# A minibinder along the strand edge of a DUF1488 protein

The binder covered a strand edge, a neighbouring patch of aromatic and basic side chains, and the acidic loops beside them. Its target was a DUF1488 domain-containing protein from Hyphomicrobiales.

Target sequence: MEIYHRYRENAVAPGSIAVKFYHSGDQIRGFLREVTPPGDDDTIFPGEEMEPHAAFRAARNKMSGDVMRPIYVELSEGVNWNPAWGQLE

Starting binder, 90 residues: MILKHDDPDELAKALEKEVRKRVPKDAEVSARKVSEGGVTLVVLQVLFKIDGKTIAVLIRRRFKRPKEVDVDDIIEKIKRQGRKVYEKLN

Predicted starting complex, target first:
């Protein structure tokens, strides 16, 4: 069972990987971003939208095989966690 | 066009409206205030539908009063960044 960690603003180390989930039509989709601290300039994160399983795989792949690194999950307003994905802390 | 608002919720609503006018009709646009962890952000997300793929572009901007937002600059940035991701996928 995979364990994921809730993304919280200003509480996640810069350089961490987060998956942002949101509604895309009637489906839940996500894309990956690197966590950066808020600053005075815009931060811009382009990425391919993925279905949830693909997003989790992509996030793990970006960690260069370090399975101990946490994956953070940002749930947009109105998105509920799906227990079939794993445990969200 | 320059948006000026003292309320981050009003800024987000106005930004969403102006961006929606300037991107393709089938793109999905949302902008909202995020207040958490001692910071306030205006977060804009655009989902471009291009050749069967969806490319997300997320802009996160810290809100400080008075806040001015240049919509034309934002549009140029999101279109440029979205194109870069699409080109890497092909």

All structures and effects on binding came from computational prediction, not from laboratory tests. Each mutant was built on the baseline, the best design up to that point. Below, swaps and positions refer to the binder, while names such as K20 refer to the target.

## The paired strand and the sheet beside it

The first mutant combined L to Q at position 58, V to Y at 85 and L to P at 89. The strand leucine had packed against K20, F31 and F45, while the other two, on the second helix, had covered P46 to E48. In this variant, the predicted interaction was weakened. Glutamine kept its backbone bond to F45 but packed only on F31, tyrosine reached E48, and proline lost steady contact. Thinner packing may have outweighed the gain.

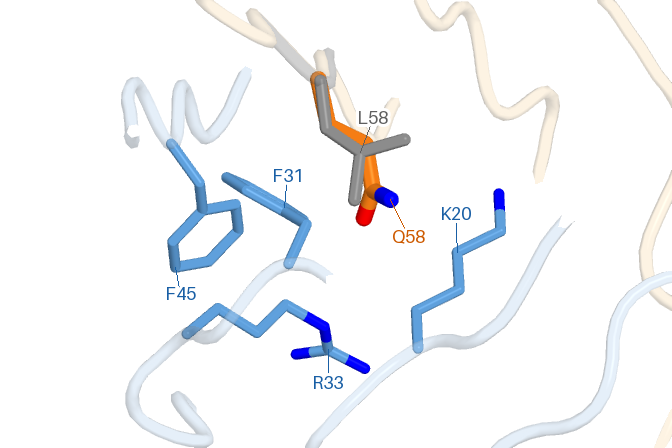
L to Q at position 58 near target K20, F31 and F45, with the old side chain gray, the new one orange and target residues blue. Throughout, dashed lines are the polar contacts of just the one model drawn; the text counts only contacts that most of the models share.

E to F at position 28 came with Q to N at 45. The glutamate had only grazed H23 to G25, whereas the glutamine had hydrogen-bonded to K20 and packed on Y22. Compared with the baseline, the pair produced much looser predicted binding. No reliable complex emerged, leaving the cause unclear.

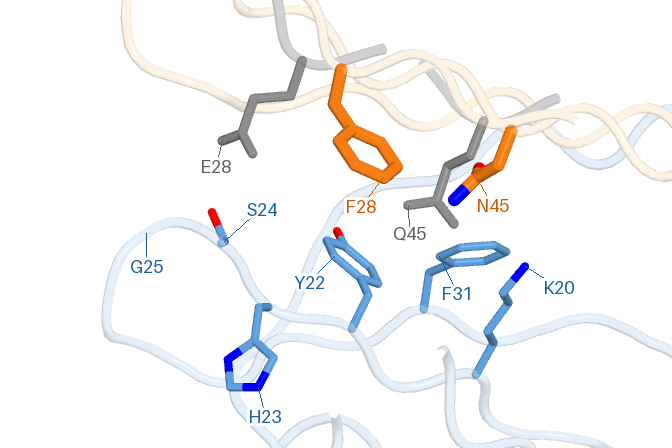
Q to N at position 45 and E to F at 28, near target K20, Y22 and S24.

Next came L to F at position 41, L to V at 58 and R to N at 62, replacing residues that had touched P38, the K20/F31/F45 patch and G39, respectively. Carrying these swaps, the binder was expected to attach far less firmly. Phenylalanine lay against E9, asparagine made no lasting contact, and valine no longer reached K20. The shorter side chains plausibly left gaps.

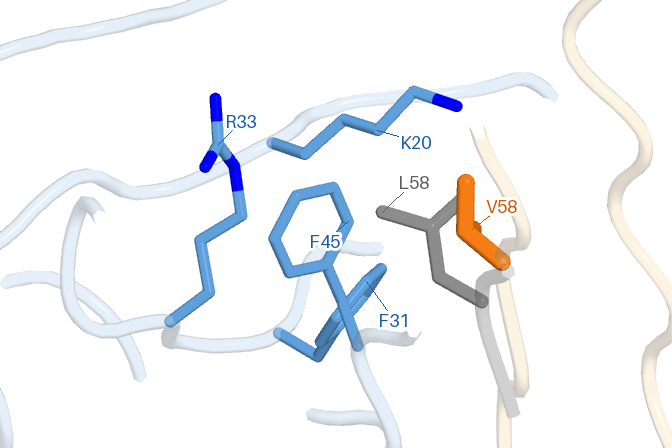
L to V at position 58, near target K20, F31 and F45.

E to S at position 28, beside S24, was paired with Q to D at 45, a partner of K20 and Y22. With both in the sequence, predicted affinity was much lower. Serine made no steady contact, and aspartate formed a salt bridge with K20 but left Y22. The charge pair apparently could not compensate.

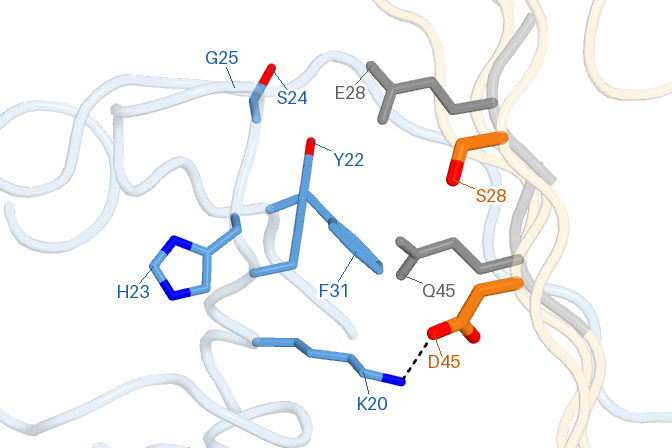
Q to D at position 45 and E to S at 28, near target K20, Y22 and S24.

Another mutant joined E to Q at position 36 with R to Y at 60. The glutamate had rested on R8 and E9; the arginine had hydrogen-bonded to Y7, formed a salt bridge with E9 and packed on R33 and F45. The modelled interaction was greatly weakened, with no dependable pose. Losing arginine's charge and reach may have contributed.

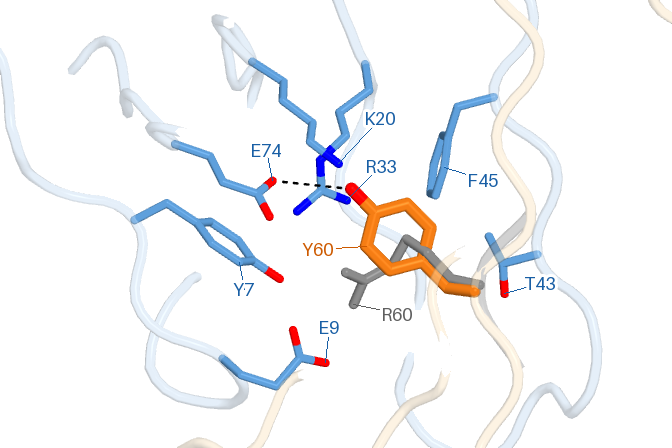
R to Y at position 60, near target Y7, E9, R33 and F45.

R to Y at position 60 was also combined with A to L at 56 and L to A at 58. All three original residues had bonded to the target's backbone, with side chains over F31 or F45. Against the baseline, this produced far looser computed binding. The binder could not be placed with confidence, perhaps because so much of one strand face had changed.

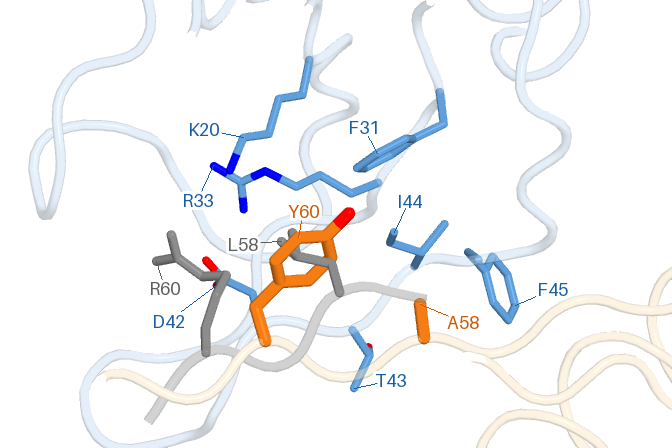
R to Y at position 60 and L to A at 58, near target K20, F31 and F45.

A to G at position 56, R to H at 61 and L to F at 89 altered a contact with F31, a salt bridge with D42 and packing on E48, respectively. This binder was predicted to hold much less firmly. Glycine lost F31, histidine offered D42 a hydrogen bond instead, and phenylalanine stayed on E48. Glycine's flexibility might also have loosened the strand.

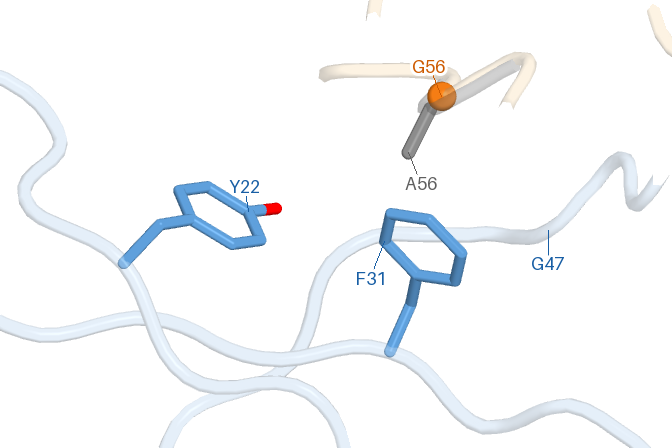
A to G at position 56, near target Y22, F31 and G47.

E to Y at position 28, at the rim near S24, accompanied Q to N at 45, over K20 and Y22. Once these were present, expected affinity was far lower. No trustworthy pose resulted, and the shortened amide could not be separated from the added ring as a cause.

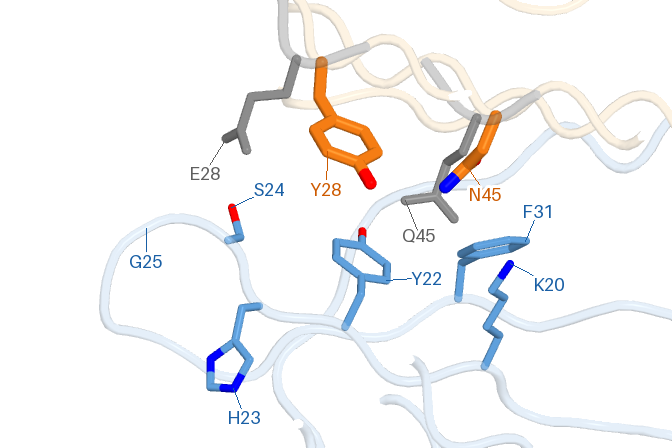
Q to N at position 45 and E to Y at 28, near target K20, Y22 and S24.

## The acidic loops and the basic patch

L to V at position 41, R to Y at 60 and L to E at 89 replaced residues touching P38, the surface around E9 and F45, and E48. The predicted interaction was sharply weakened. Valine lost contact, tyrosine bonded to K20 instead of E9, and glutamate sat near the like-charged E48. Both the lost salt bridge and the repulsion were plausible costs.

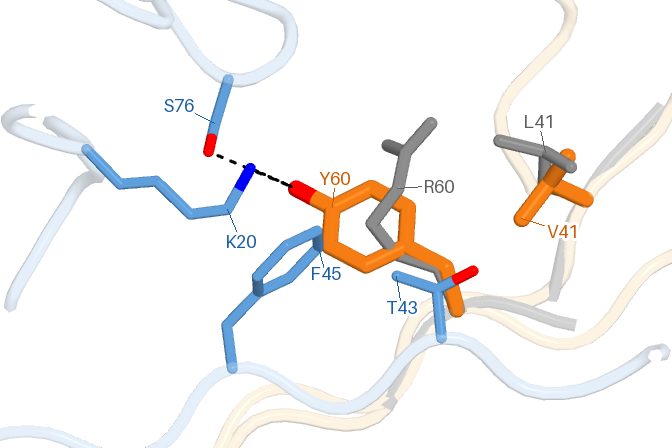
R to Y at position 60 and L to V at 41, near target K20, T43 and F45, with the old binder laid onto the new pose.

Q to L at position 45 and R to Q at 60 changed the polar partners of K20 and E9. Relative to the baseline, they produced much looser modelled binding. Leucine kept Y22, while glutamine hydrogen-bonded to K20 and E74 but left E9. Neutral bonds seemed a poor substitute for arginine's charge, although neither swap was isolated.

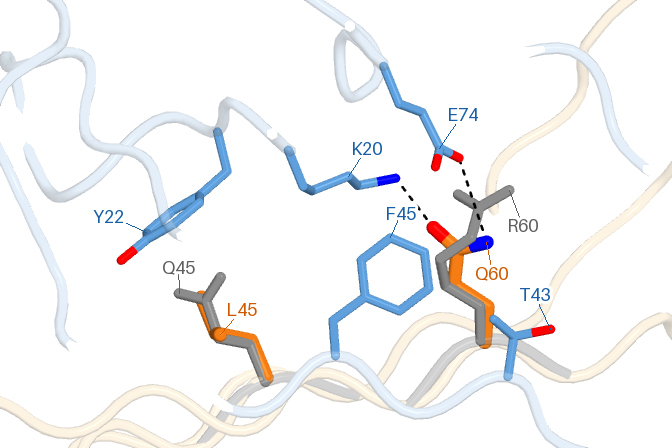
R to Q at position 60 and Q to L at 45, near target K20, Y22 and E74, with the old binder laid onto the new pose.

E to K at position 36, against R8 and E9, came with I to L at 55, which had only brushed G47 and E48. Carrying both, the binder was expected to attach far less firmly. No credible pose was found, so repulsion between lysine and R8 remained a conjecture.

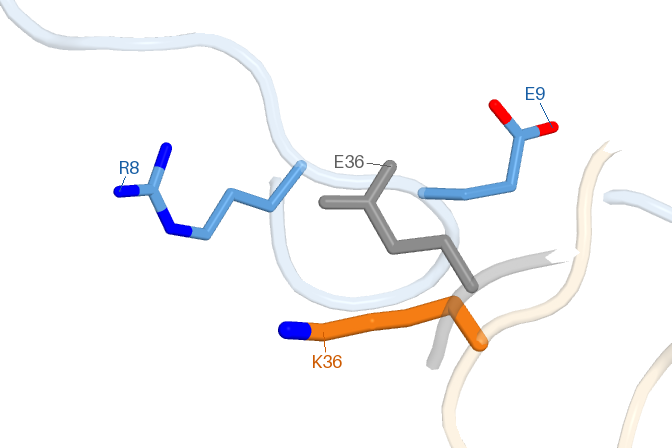
E to K at position 36, near target R8 and E9.

E to D at position 36 was combined with L to E at 58, again changing the residues on R8 and E9 and on K20, F31 and F45. With these swaps, predicted affinity was higher, and the mutant became the baseline. Aspartate preserved the loop contacts despite lying near E9's charge. Glutamate kept F31 and formed a salt bridge with K20, which released the glutamine at 45. Pairing the lysine's charge probably outweighed the nearness of E74.

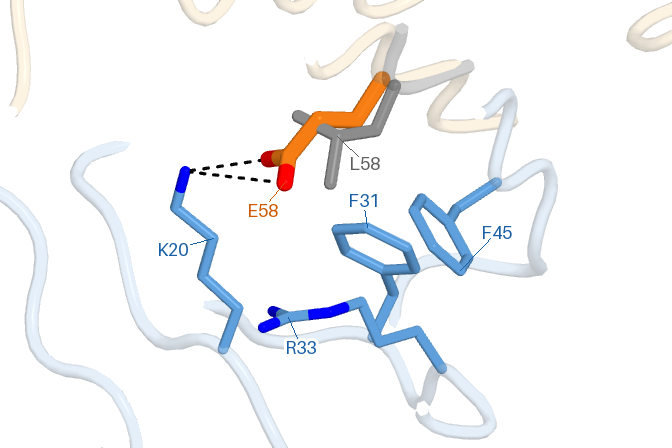
L to E at position 58, near target K20, F31 and F45.

## The helix side of the strand and the loop around D42

I to V at position 59 and V to L at 85 changed residues that had packed on D42 and I44 and on P46 and G47. The computed interaction was strengthened, and both swaps were carried forward. Their partners stayed the same, so the contacts did not explain the gain; a closer hydrophobic fit was one possibility.

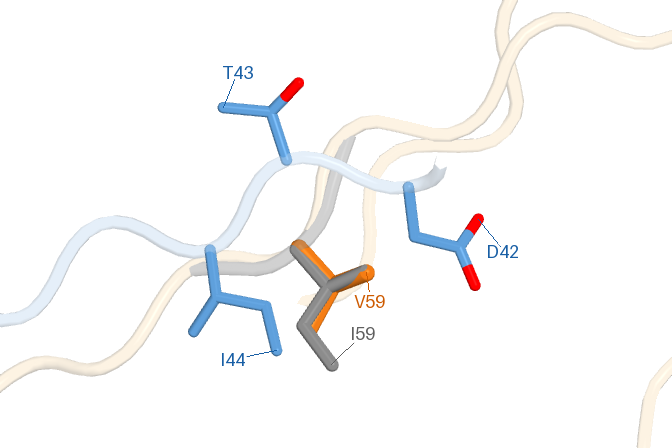
I to V at position 59, near target D42 and I44.

The next mutant carried G to N at position 37, R to L at 61 and Q to N at 81. Glycine had skimmed E9 and N10, arginine had paired with D42, and glutamine had lain on I44 and P46. Compared with the baseline, the set produced tighter predicted binding and was retained. Asparagine at 37 bonded to E9's backbone, leucine packed on D42, and asparagine at 81 kept the same partners. Position 62 also gained packing on D40 and a backbone bond to D42, which may have offset the lost salt bridge.

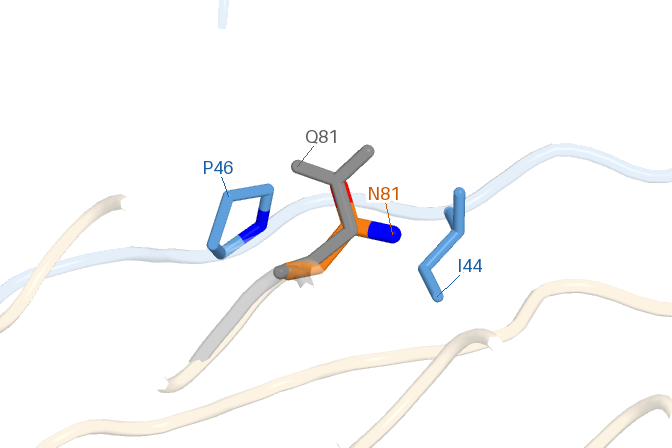
Q to N at position 81, near target I44 and P46.

R to L at position 62 and K to P at 67 replaced salt-bridge partners of E9 and D42; the arginine had also contacted G39, D40 and D42. This binder was modelled as attaching less firmly. Leucine scarcely met the loop and proline had no steady partner, suggesting that this acidic region suited long, positive side chains.

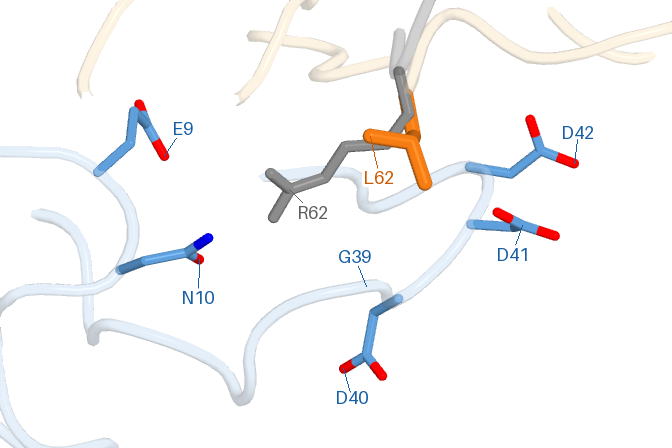
R to L at position 62, near target E9, G39, D40 and D42.

## The aromatic patch and the strand's flanks

L to Y at position 47 and E to P at 58 altered packing on Y22 and S24 and the salt bridge to K20. With both present, predicted affinity was far lower, and no convincing complex formed. Proline lacks a backbone amide hydrogen and could have disrupted pairing with F45.

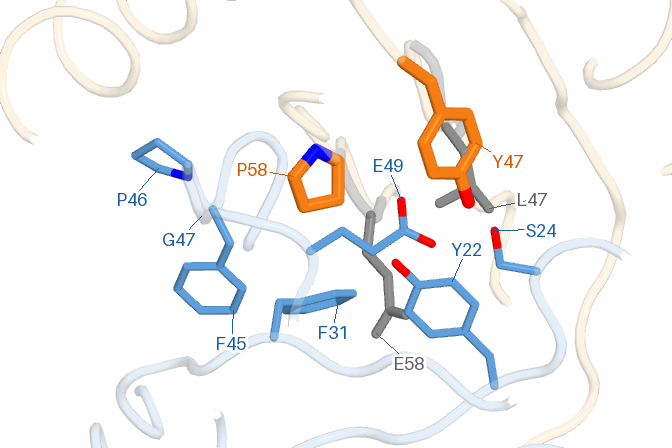
E to P at position 58 and L to Y at 47, near target Y22, F31 and F45.

R to K at position 62, which had engaged E9 and the D40 loop, came with K to R at 77, marginally touching I44. The predicted interaction was essentially preserved, and the baseline stood. Lysine kept the loop contacts but lost E9, while arginine packed on I44. Either the effects cancelled or both were small.

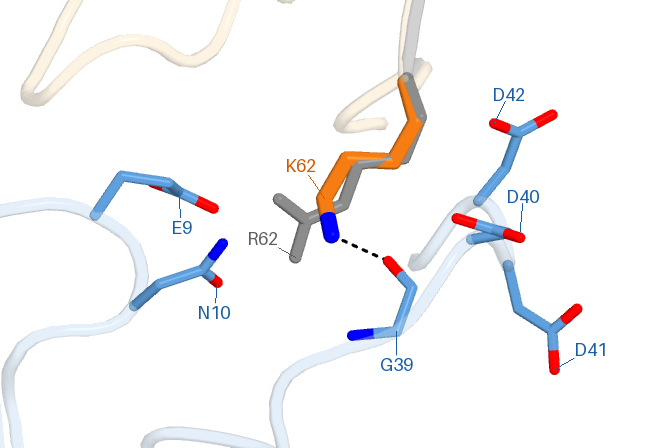
R to K at position 62, near target E9, G39, D40 and D42.

L to F at position 47, over Y22 and S24, was paired with E to L at 58, the partner of K20. Against the baseline, they produced much looser expected binding. Phenylalanine packed on Y22 and F31, and leucine left K20. Backbone bonds from positions 58 and 60 slipped to I44 and D42, suggesting that the bulkier ring or the lost charge had displaced the strand.

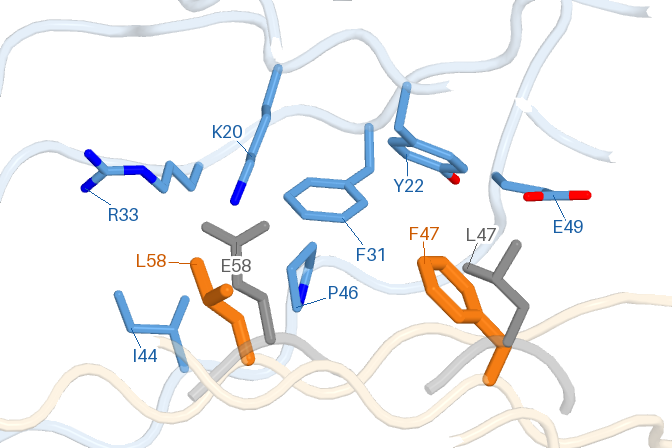
E to L at position 58 and L to F at 47, near target K20, Y22 and F31.

## The resulting interface

The best design carried D at position 36, N at 37, E at 58, V at 59, L at 61, N at 81 and L at 85. It was predicted to bind far better than the start, with a confidently modelled interface.

Final binder: MILKHDDPDELAKALEKEVRKRVPKDAEVSARKVSDNGVTLVVLQVLFKIDGKTIAVEVRLRFKRPKEVDVDDIIEKIKRNGRKLYEKLN

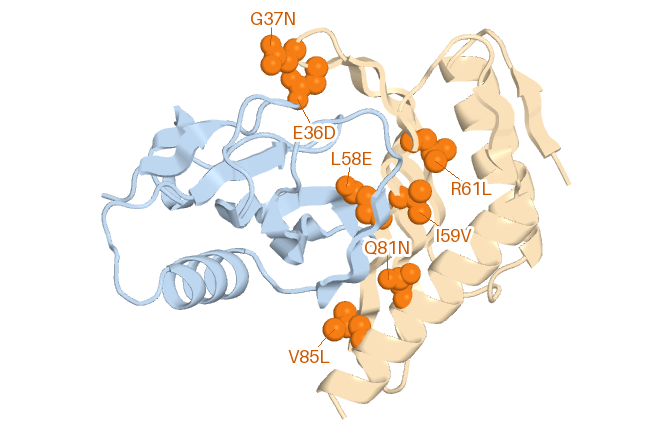
The final complex, with the target pale blue, the binder pale orange and side chains that differ from the start as orange spheres.

Because swaps always came in groups, preferences at single positions remained inferences. The predictions favored an intact strand from position 54 to 62, paired with the target's backbone from E49 to D42. On one face, they favored alanine at 56 over F31, glutamate at 58 for K20, and arginine at 60 between E9 and E74. On the other, compact side chains at 57, 59 and 81 and leucine at 85 covered I44 to G47. Glutamine at 45 and leucine at 47 suited Y22, aspartate at 36 and asparagine at 37 suited the E9 loop, and basic residues at 62 and 67 suited the loop around D42.

The predictions disfavored mutants with proline or glycine in the paired strand, aromatic rings at 47, replacements at 45, lysine at 36, or neutral side chains at 60 and 62.